# Editing a minibinder against D-ribose pyranase

The target was D-ribose pyranase from Corynebacterium.

Target sequence: MRKQGILNPELTWAISRLGHTDTFAIGDCGLPLPDGVKVIDLSLVFGVPSFADVARAILNEVVVEAVAIADSTPREIRELLPNVPVRETTHETLKNRLAECRFIVRTGETTPFANAIFRSGVAF

Starting binder sequence: MREYFEALRRLREQAERTRNPRIRARIEYVVREYGENAGIYTPEEARFQAGRYRKFLARVKAQ

Predicted starting complex, target first:
Amino acid sequence: MRKQGILNPELTWAISRLGHTDTFAIGDCGLPLPDGVKVIDLSLVFGVPSFADVARAILNEVVVEAVAIADSTPREIRELLPNVPVRETTHETLKNRLAECRFIVRTGETTPFANAIFRSGVAF
Amino acid sequence: MREYFEALRRLREQAERTRNPRIRARIEYVVREYGENAGIYTPEEARFQAGRYRKFLARVKAQ
């Protein structure tokens, strides 16, 4: 058994394959998901897991160098992002960029516009 | 972008002085990876990364 960290094997596999400049997304339960992108669906019921729970678990293991969010993203979600530059765009543009991601993690989060795209950096 | 490439240049110079092969290899990897991908960064992202390079340089000099 692992000492700590993410238990989900699909999520662990996906984050282990992230290279520099690869992107991934974490989204709320209502986020429309594009065809042809790997989806890791962690949702159980409304609100579980929260965006916060998933983001904390992933950001504890992944070096992120930049984040993209919609300009409509609530303050509570913005506060969960790592201390790196943040690009703001429209929600429609953010949704269109989901197709470029290596994978998308779906949460049970019910807060509208609780979505972010993360770009993987290099640990050093 | 001047800060960005200046900070990478200083790391490259440090790699030449570094005796520990593991540390030298680490520096050389960082310089290559970020030199090759510089074109994707906004000015804000480049300034952020330059700060990371300067902190890394300080750490490797202390070793």

All structures and binding changes described here were computed predictions, not laboratory observations.

## Step 1: Arg26Met and Phe48Tyr

Once Arg26Met and Phe48Tyr were introduced into the starting binder, the first template, the predicted interaction weakened greatly. Binder Arg26 had hydrogen-bonded to the backbone of target Ala123 and touched Phe124, while binder Phe48 had rested on target Asn83, Val84 and Pro85. The variant could not be placed reliably, and neither edit could be blamed alone.

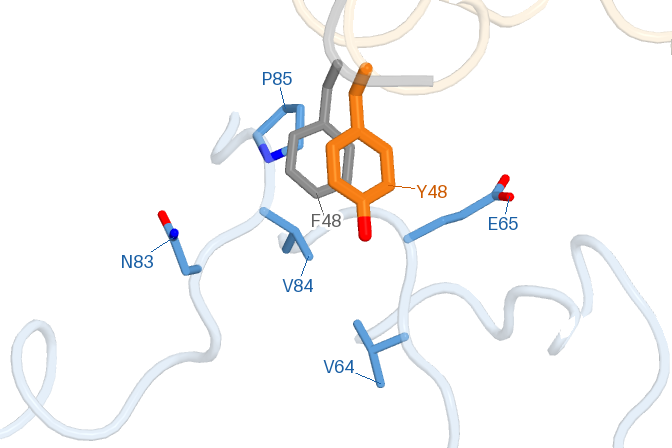
Phe48Tyr near target Asn83, Val84 and Pro85, with the old side chain gray, the new one orange and target residues blue. Throughout, dashed lines are the polar contacts of just the one model drawn; the description keeps to bonds found in a majority of the models.

## Step 2: Glu33Asp and Ile40Ser

With Glu33Asp and Ile40Ser, the binder was predicted to grip the target far worse. Binder Glu33 had hydrogen-bonded to target His20, and binder Ile40 had lain against target Thr21 and Arg119. No dependable structure emerged, but the shorter side chains may have cost reach, nonpolar contact or both.

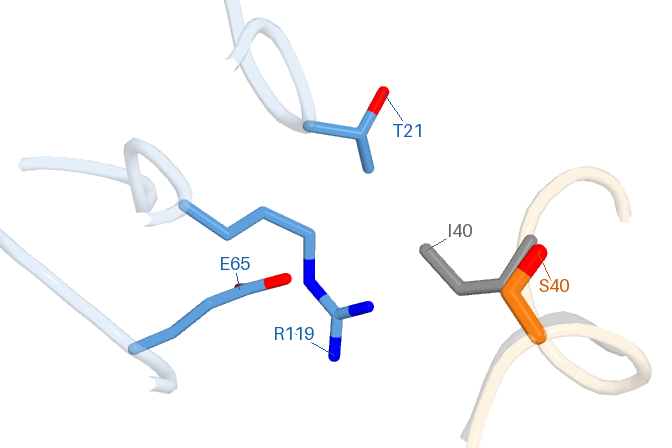
Ile40Ser beside target Thr21, Glu65 and Arg119.

## Step 3: Phe56Trp

With Phe56Trp in place, the binder underperformed the template in the predictions. Phe56, on the binder's third helix, had leaned on target Phe124. The larger indole ring perhaps fitted poorly there, although its placement was uncertain.

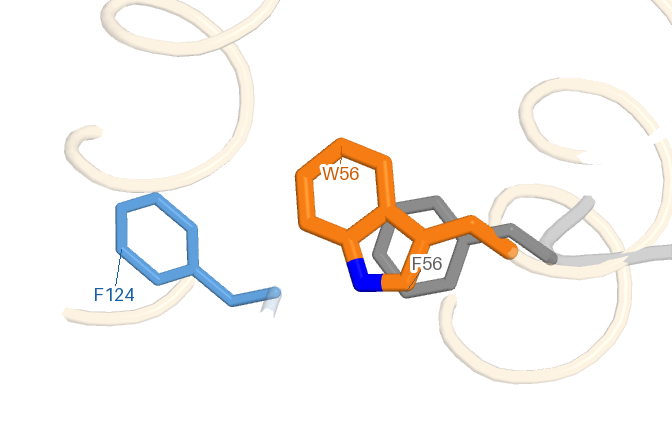
Phe56Trp beside target Phe124.

## Step 4: Arg52Tyr

Arg52Tyr left the design a much weaker predicted binder, with no clear docking arrangement. Binder Arg52 had contacted target Phe124 and hydrogen-bonded to the Val122 backbone. A rigid, neutral ring may have been a poor substitute for a flexible, positive side chain near the end of the target chain.

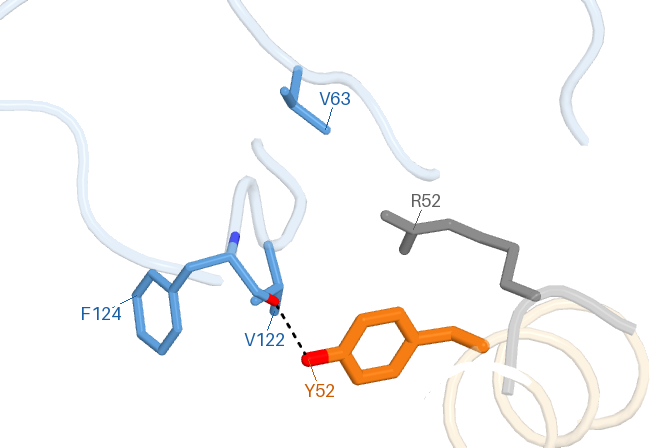
Arg52Tyr near target Val63, Val122 and Phe124.

## Step 5: Glu45Phe

The bottom line on Glu45Phe was far poorer predicted binding. Glu45, on the binder's third helix, had formed salt bridges with target Arg87 and Arg119 and touched Pro85. The new contacts were unresolved, but phenylalanine had no charge to pair with those arginines, a likely reason for the loss.

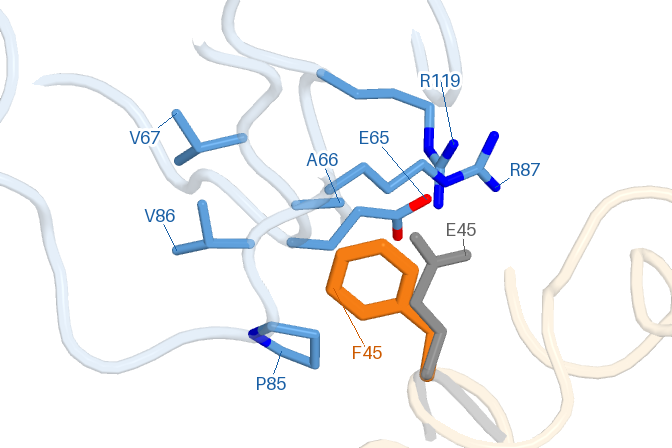
Glu45Phe laid onto the template's pose, near target Pro85, Arg87 and Arg119.

## Step 6: Tyr34Asp and Arg52Glu

Once Tyr34Asp and Arg52Glu were introduced, the modelled interaction weakened and its geometry became uncertain. Binder Tyr34 had nestled among target His20, Val122 and Phe124, hydrogen-bonding to Glu65 and the Val122 backbone. Losing that ring, reversing the charge at binder position 52, or both could have been responsible.

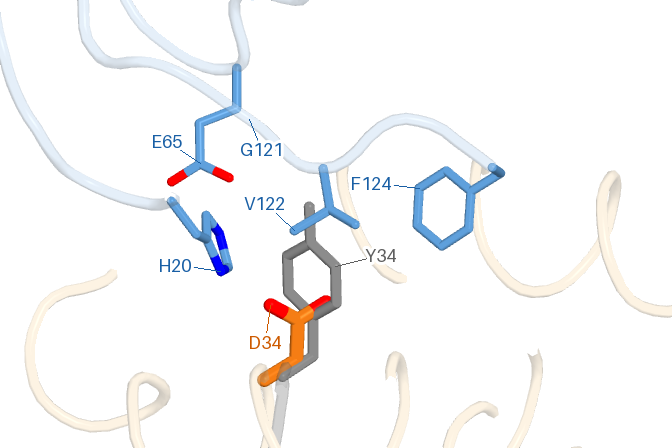
Tyr34Asp among target His20, Glu65, Val122 and Phe124.

## Step 7: Glu45Leu

With Glu45Leu, the binder was expected to grip the target far worse, and it found no reliable placement. Like phenylalanine, leucine could not replace the salt bridges to target Arg87 and Arg119. This suggested that the missing charge mattered more than aromatic bulk.

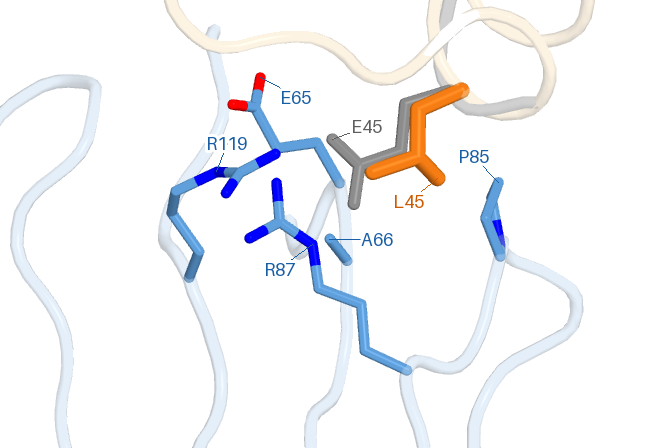
Glu45Leu laid onto the template's pose, near target Pro85, Arg87 and Arg119.

## Step 8: Arg26Ala

With Arg26Ala in place, predicted binding fell far short of the template's. Arg26 had reached from the binder's second helix to target Ala123 and Phe124. Alanine was possibly too small to cover them, though the modelled complex was too uncertain to confirm this.

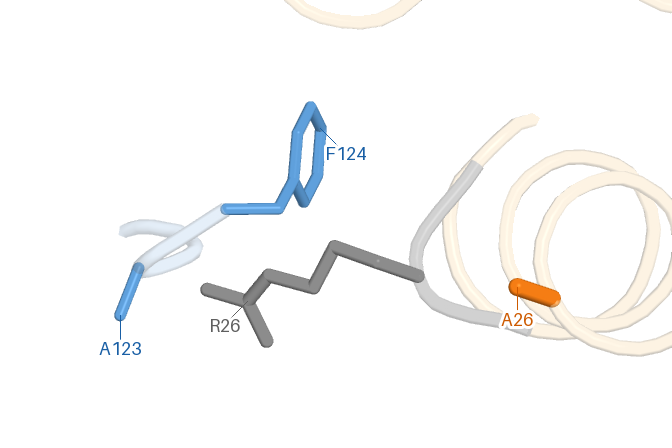
Arg26Ala beside target Ala123 and Phe124.

## Step 9: Ala38Pro and Phe48Tyr

Ala38Pro and Phe48Tyr left the design a weaker binder in the calculations, without a trustworthy bound structure. Binder Ala38 had made no consistent target contact, whereas Phe48 had covered target Asn83 through Pro85. Proline may have distorted the second helix, but the two edits were not separated.

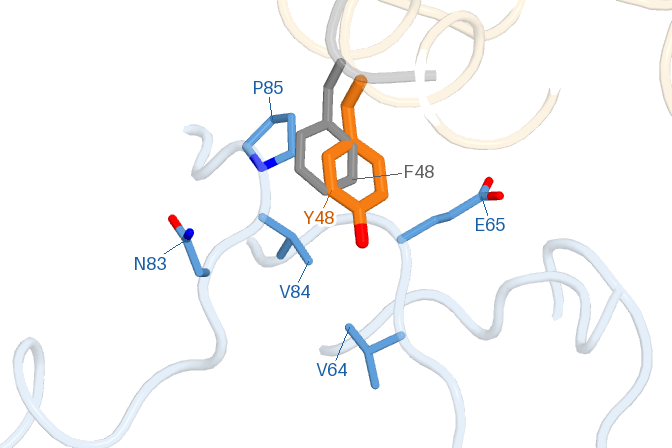
Phe48Tyr near target Asn83, Val84 and Pro85.

## Step 10: Phe56Asp

The result of Phe56Asp was far poorer computed binding. A small, charged group replaced the binder ring that had met target Phe124, and no convincing complex formed. Together with the tryptophan result, this suggested a need for a nonpolar group of about phenylalanine's size.

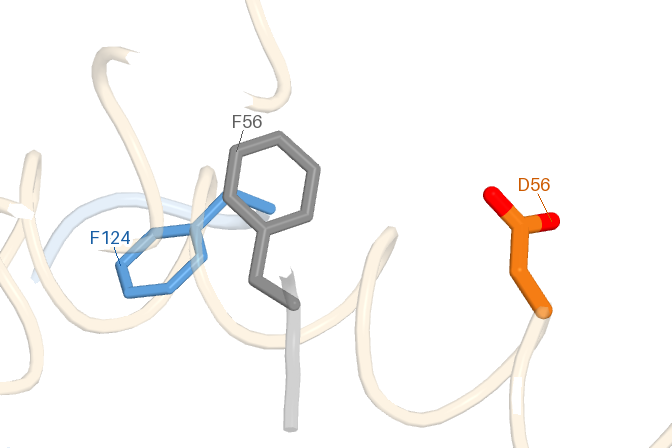
Phe56Asp laid onto the template's pose, beside target Phe124.

## Step 11: Tyr53Phe

Once Tyr53Phe was introduced, the predicted interaction strengthened greatly. Both rings sat against target Phe124 from the binder's third helix, so the contacts alone did not explain the gain. Removing the hydroxyl may have avoided the cost of burying a polar group. This variant became the template.

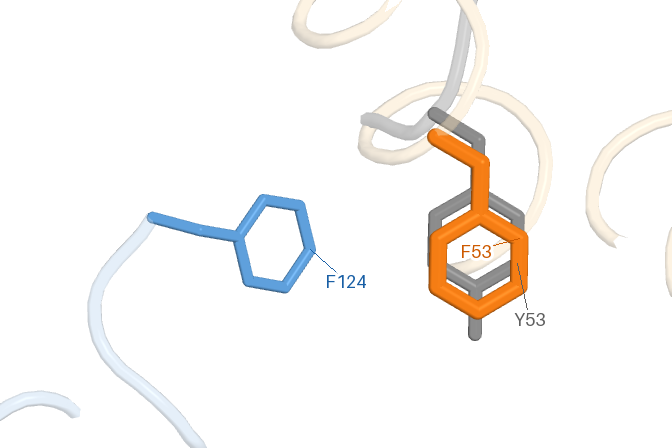
Tyr53Phe beside target Phe124.

## Step 12: Phe48Arg and Phe56Leu

With Phe48Arg and Phe56Leu, the binder was predicted to grip far worse than the new template. The edits removed two binder rings, one against target Val84 and Pro85 and the other against target Phe124. Either loss could have mattered, and the replacement contacts could not be established.

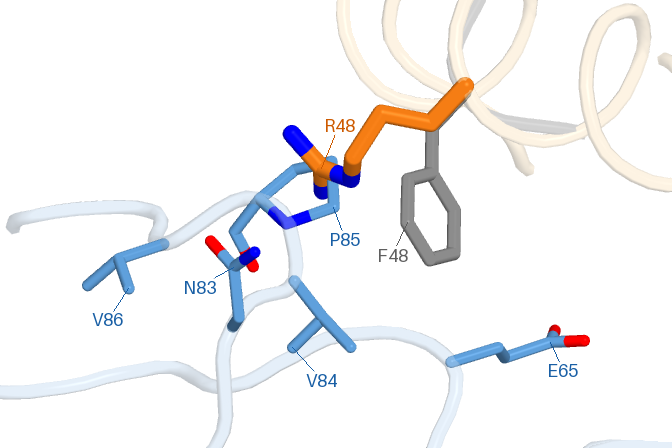
Phe48Arg laid onto the template's pose, near target Asn83, Val84 and Pro85.

## Step 13: Gln49Leu

With Gln49Leu in place, the binder was predicted to outperform the template. Binder Gln49 had hydrogen-bonded to target Glu65, which leucine only grazed, and binder Arg52 also lost its bond to the target Val122 backbone. These losses did not explain the improvement, though leucine's preference for helices may have helped. The edit was carried forward.

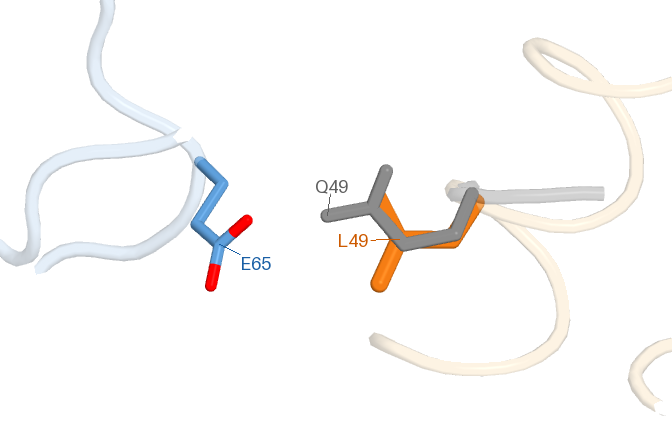
Gln49Leu beside target Glu65.

## Step 14: Arg52Lys

Arg52Lys left the design a roughly equally good binder in the model. Lysine lay against target Phe124 as arginine had, suggesting that either long, positive side chain suited the site. The template kept arginine.

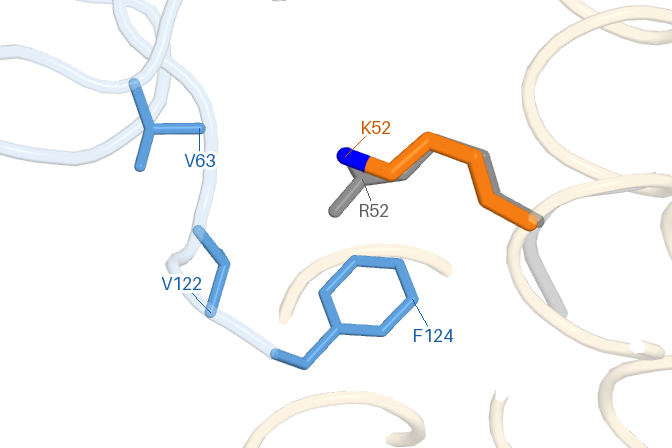
Arg52Lys near target Val63, Val122 and Phe124.

## Step 15: Arg26Tyr

The bottom line on Arg26Tyr was essentially unaffected predicted binding. Tyrosine preserved the hydrogen bond to the target Ala123 backbone and added contact with Phe124, which arginine lacked in this template. The extra contact brought no evident benefit, and the edit was not kept.

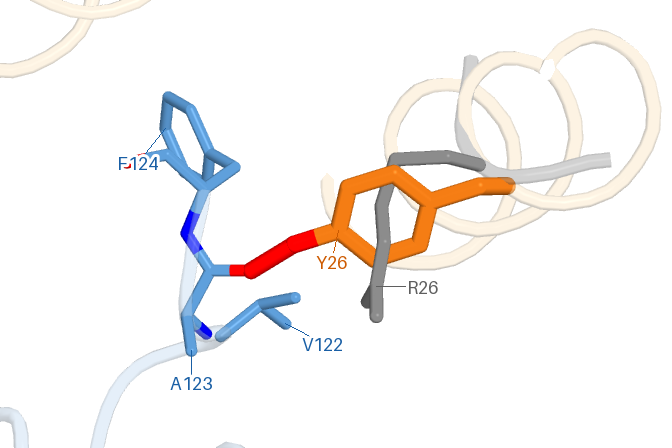
Arg26Tyr beside target Val122, Ala123 and Phe124.

## Step 16: Arg26Leu and Phe48Tyr

Once Arg26Leu and Phe48Tyr were introduced, the computed interaction strengthened, and both entered the template. Binder Leu26 gave up the backbone hydrogen bond and only brushed target Ala123 and Phe124, while binder Tyr48 kept the contacts with target Val84 and Pro85. This did not explain the gain, and neither edit could be credited alone. Phe48Tyr had appeared in two losing pairs, but with other partners and an earlier template.

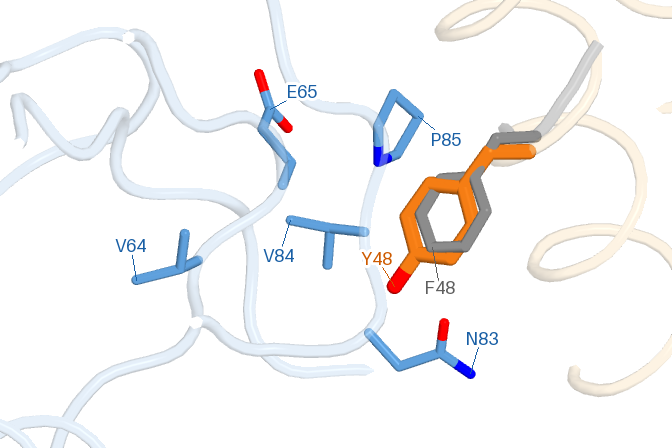
Phe48Tyr near target Asn83, Val84 and Pro85.

## Step 17: Asn37Lys and Glu45Lys

With Asn37Lys and Glu45Lys, the binder's predicted grip was far worse and its position unclear. Binder Asn37 had touched target Thr21, and binder Glu45 had paired with target Arg87 and Arg119. Lysine at position 45 probably repelled those arginines, although Asn37Lys may also have contributed.

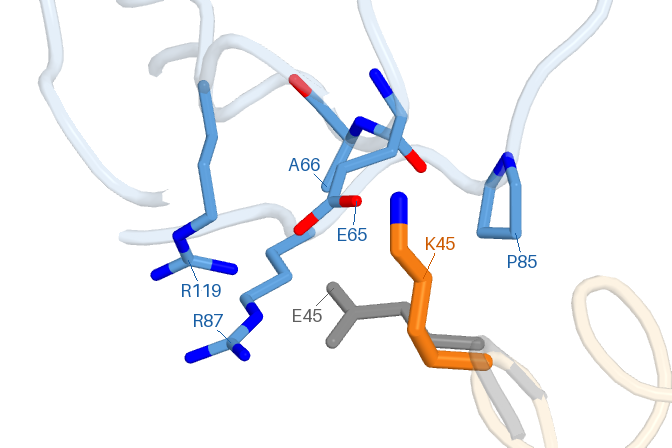
Glu45Lys laid onto the template's pose, near target Pro85, Arg87 and Arg119.

## Step 18: Arg52Lys

With Arg52Lys in place, the binder roughly matched the updated template in predicted binding. Here binder Arg52 had both touched target Phe124 and hydrogen-bonded to its backbone. Lysine kept only the packing, which suggested that the bond was dispensable. Arginine was again retained.

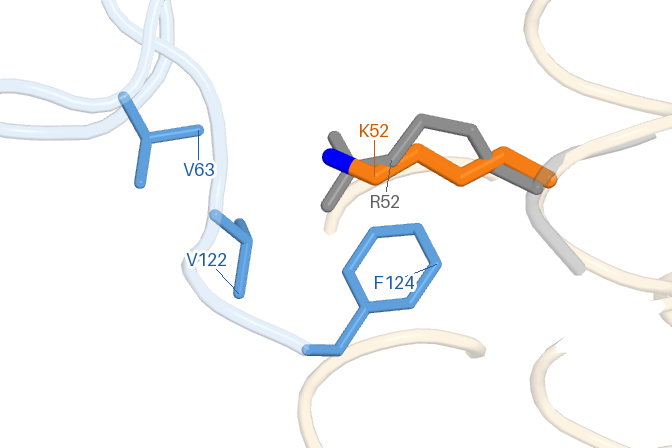
Arg52Lys near target Val63, Val122 and Phe124.

## The final design and the target's preferences

The best design carried Arg26Leu, Phe48Tyr, Gln49Leu and Tyr53Phe, and was predicted to bind far better than the starting binder.

Final sequence: MREYFEALRRLREQAERTRNPRIRALIEYVVREYGENAGIYTPEEARYLAGRFRKFLARVKAQ

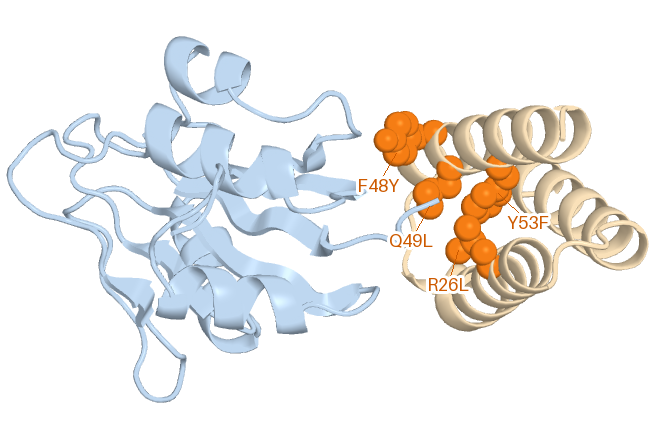
The whole final complex, with the target pale blue, the binder pale orange and side chains that differ from the start as orange spheres.

The predictions favored nonpolar rings around target Phe124, specifically phenylalanine at binder positions 53 and 56, with arginine or lysine at 52. They also favored binder Glu45 opposite target Arg87 and Arg119. Every preferred design kept an aromatic ring at binder position 48, over target Val84 and Pro85.

Binder Glu33, Tyr34 and Tyr41 supplied hydrogen bonds around target His20 and Glu65, and binder Ile40 covered target Thr21 and Arg119, though none was edited alone. Leucine was preferred to glutamine at binder position 49, and position 26 accepted arginine, tyrosine or, alongside Tyr48, leucine.

In the binder, the predictions argued against removing the negative charge at 45, and against alanine at 26, tyrosine at 52 or 53, and tryptophan or aspartate at 56.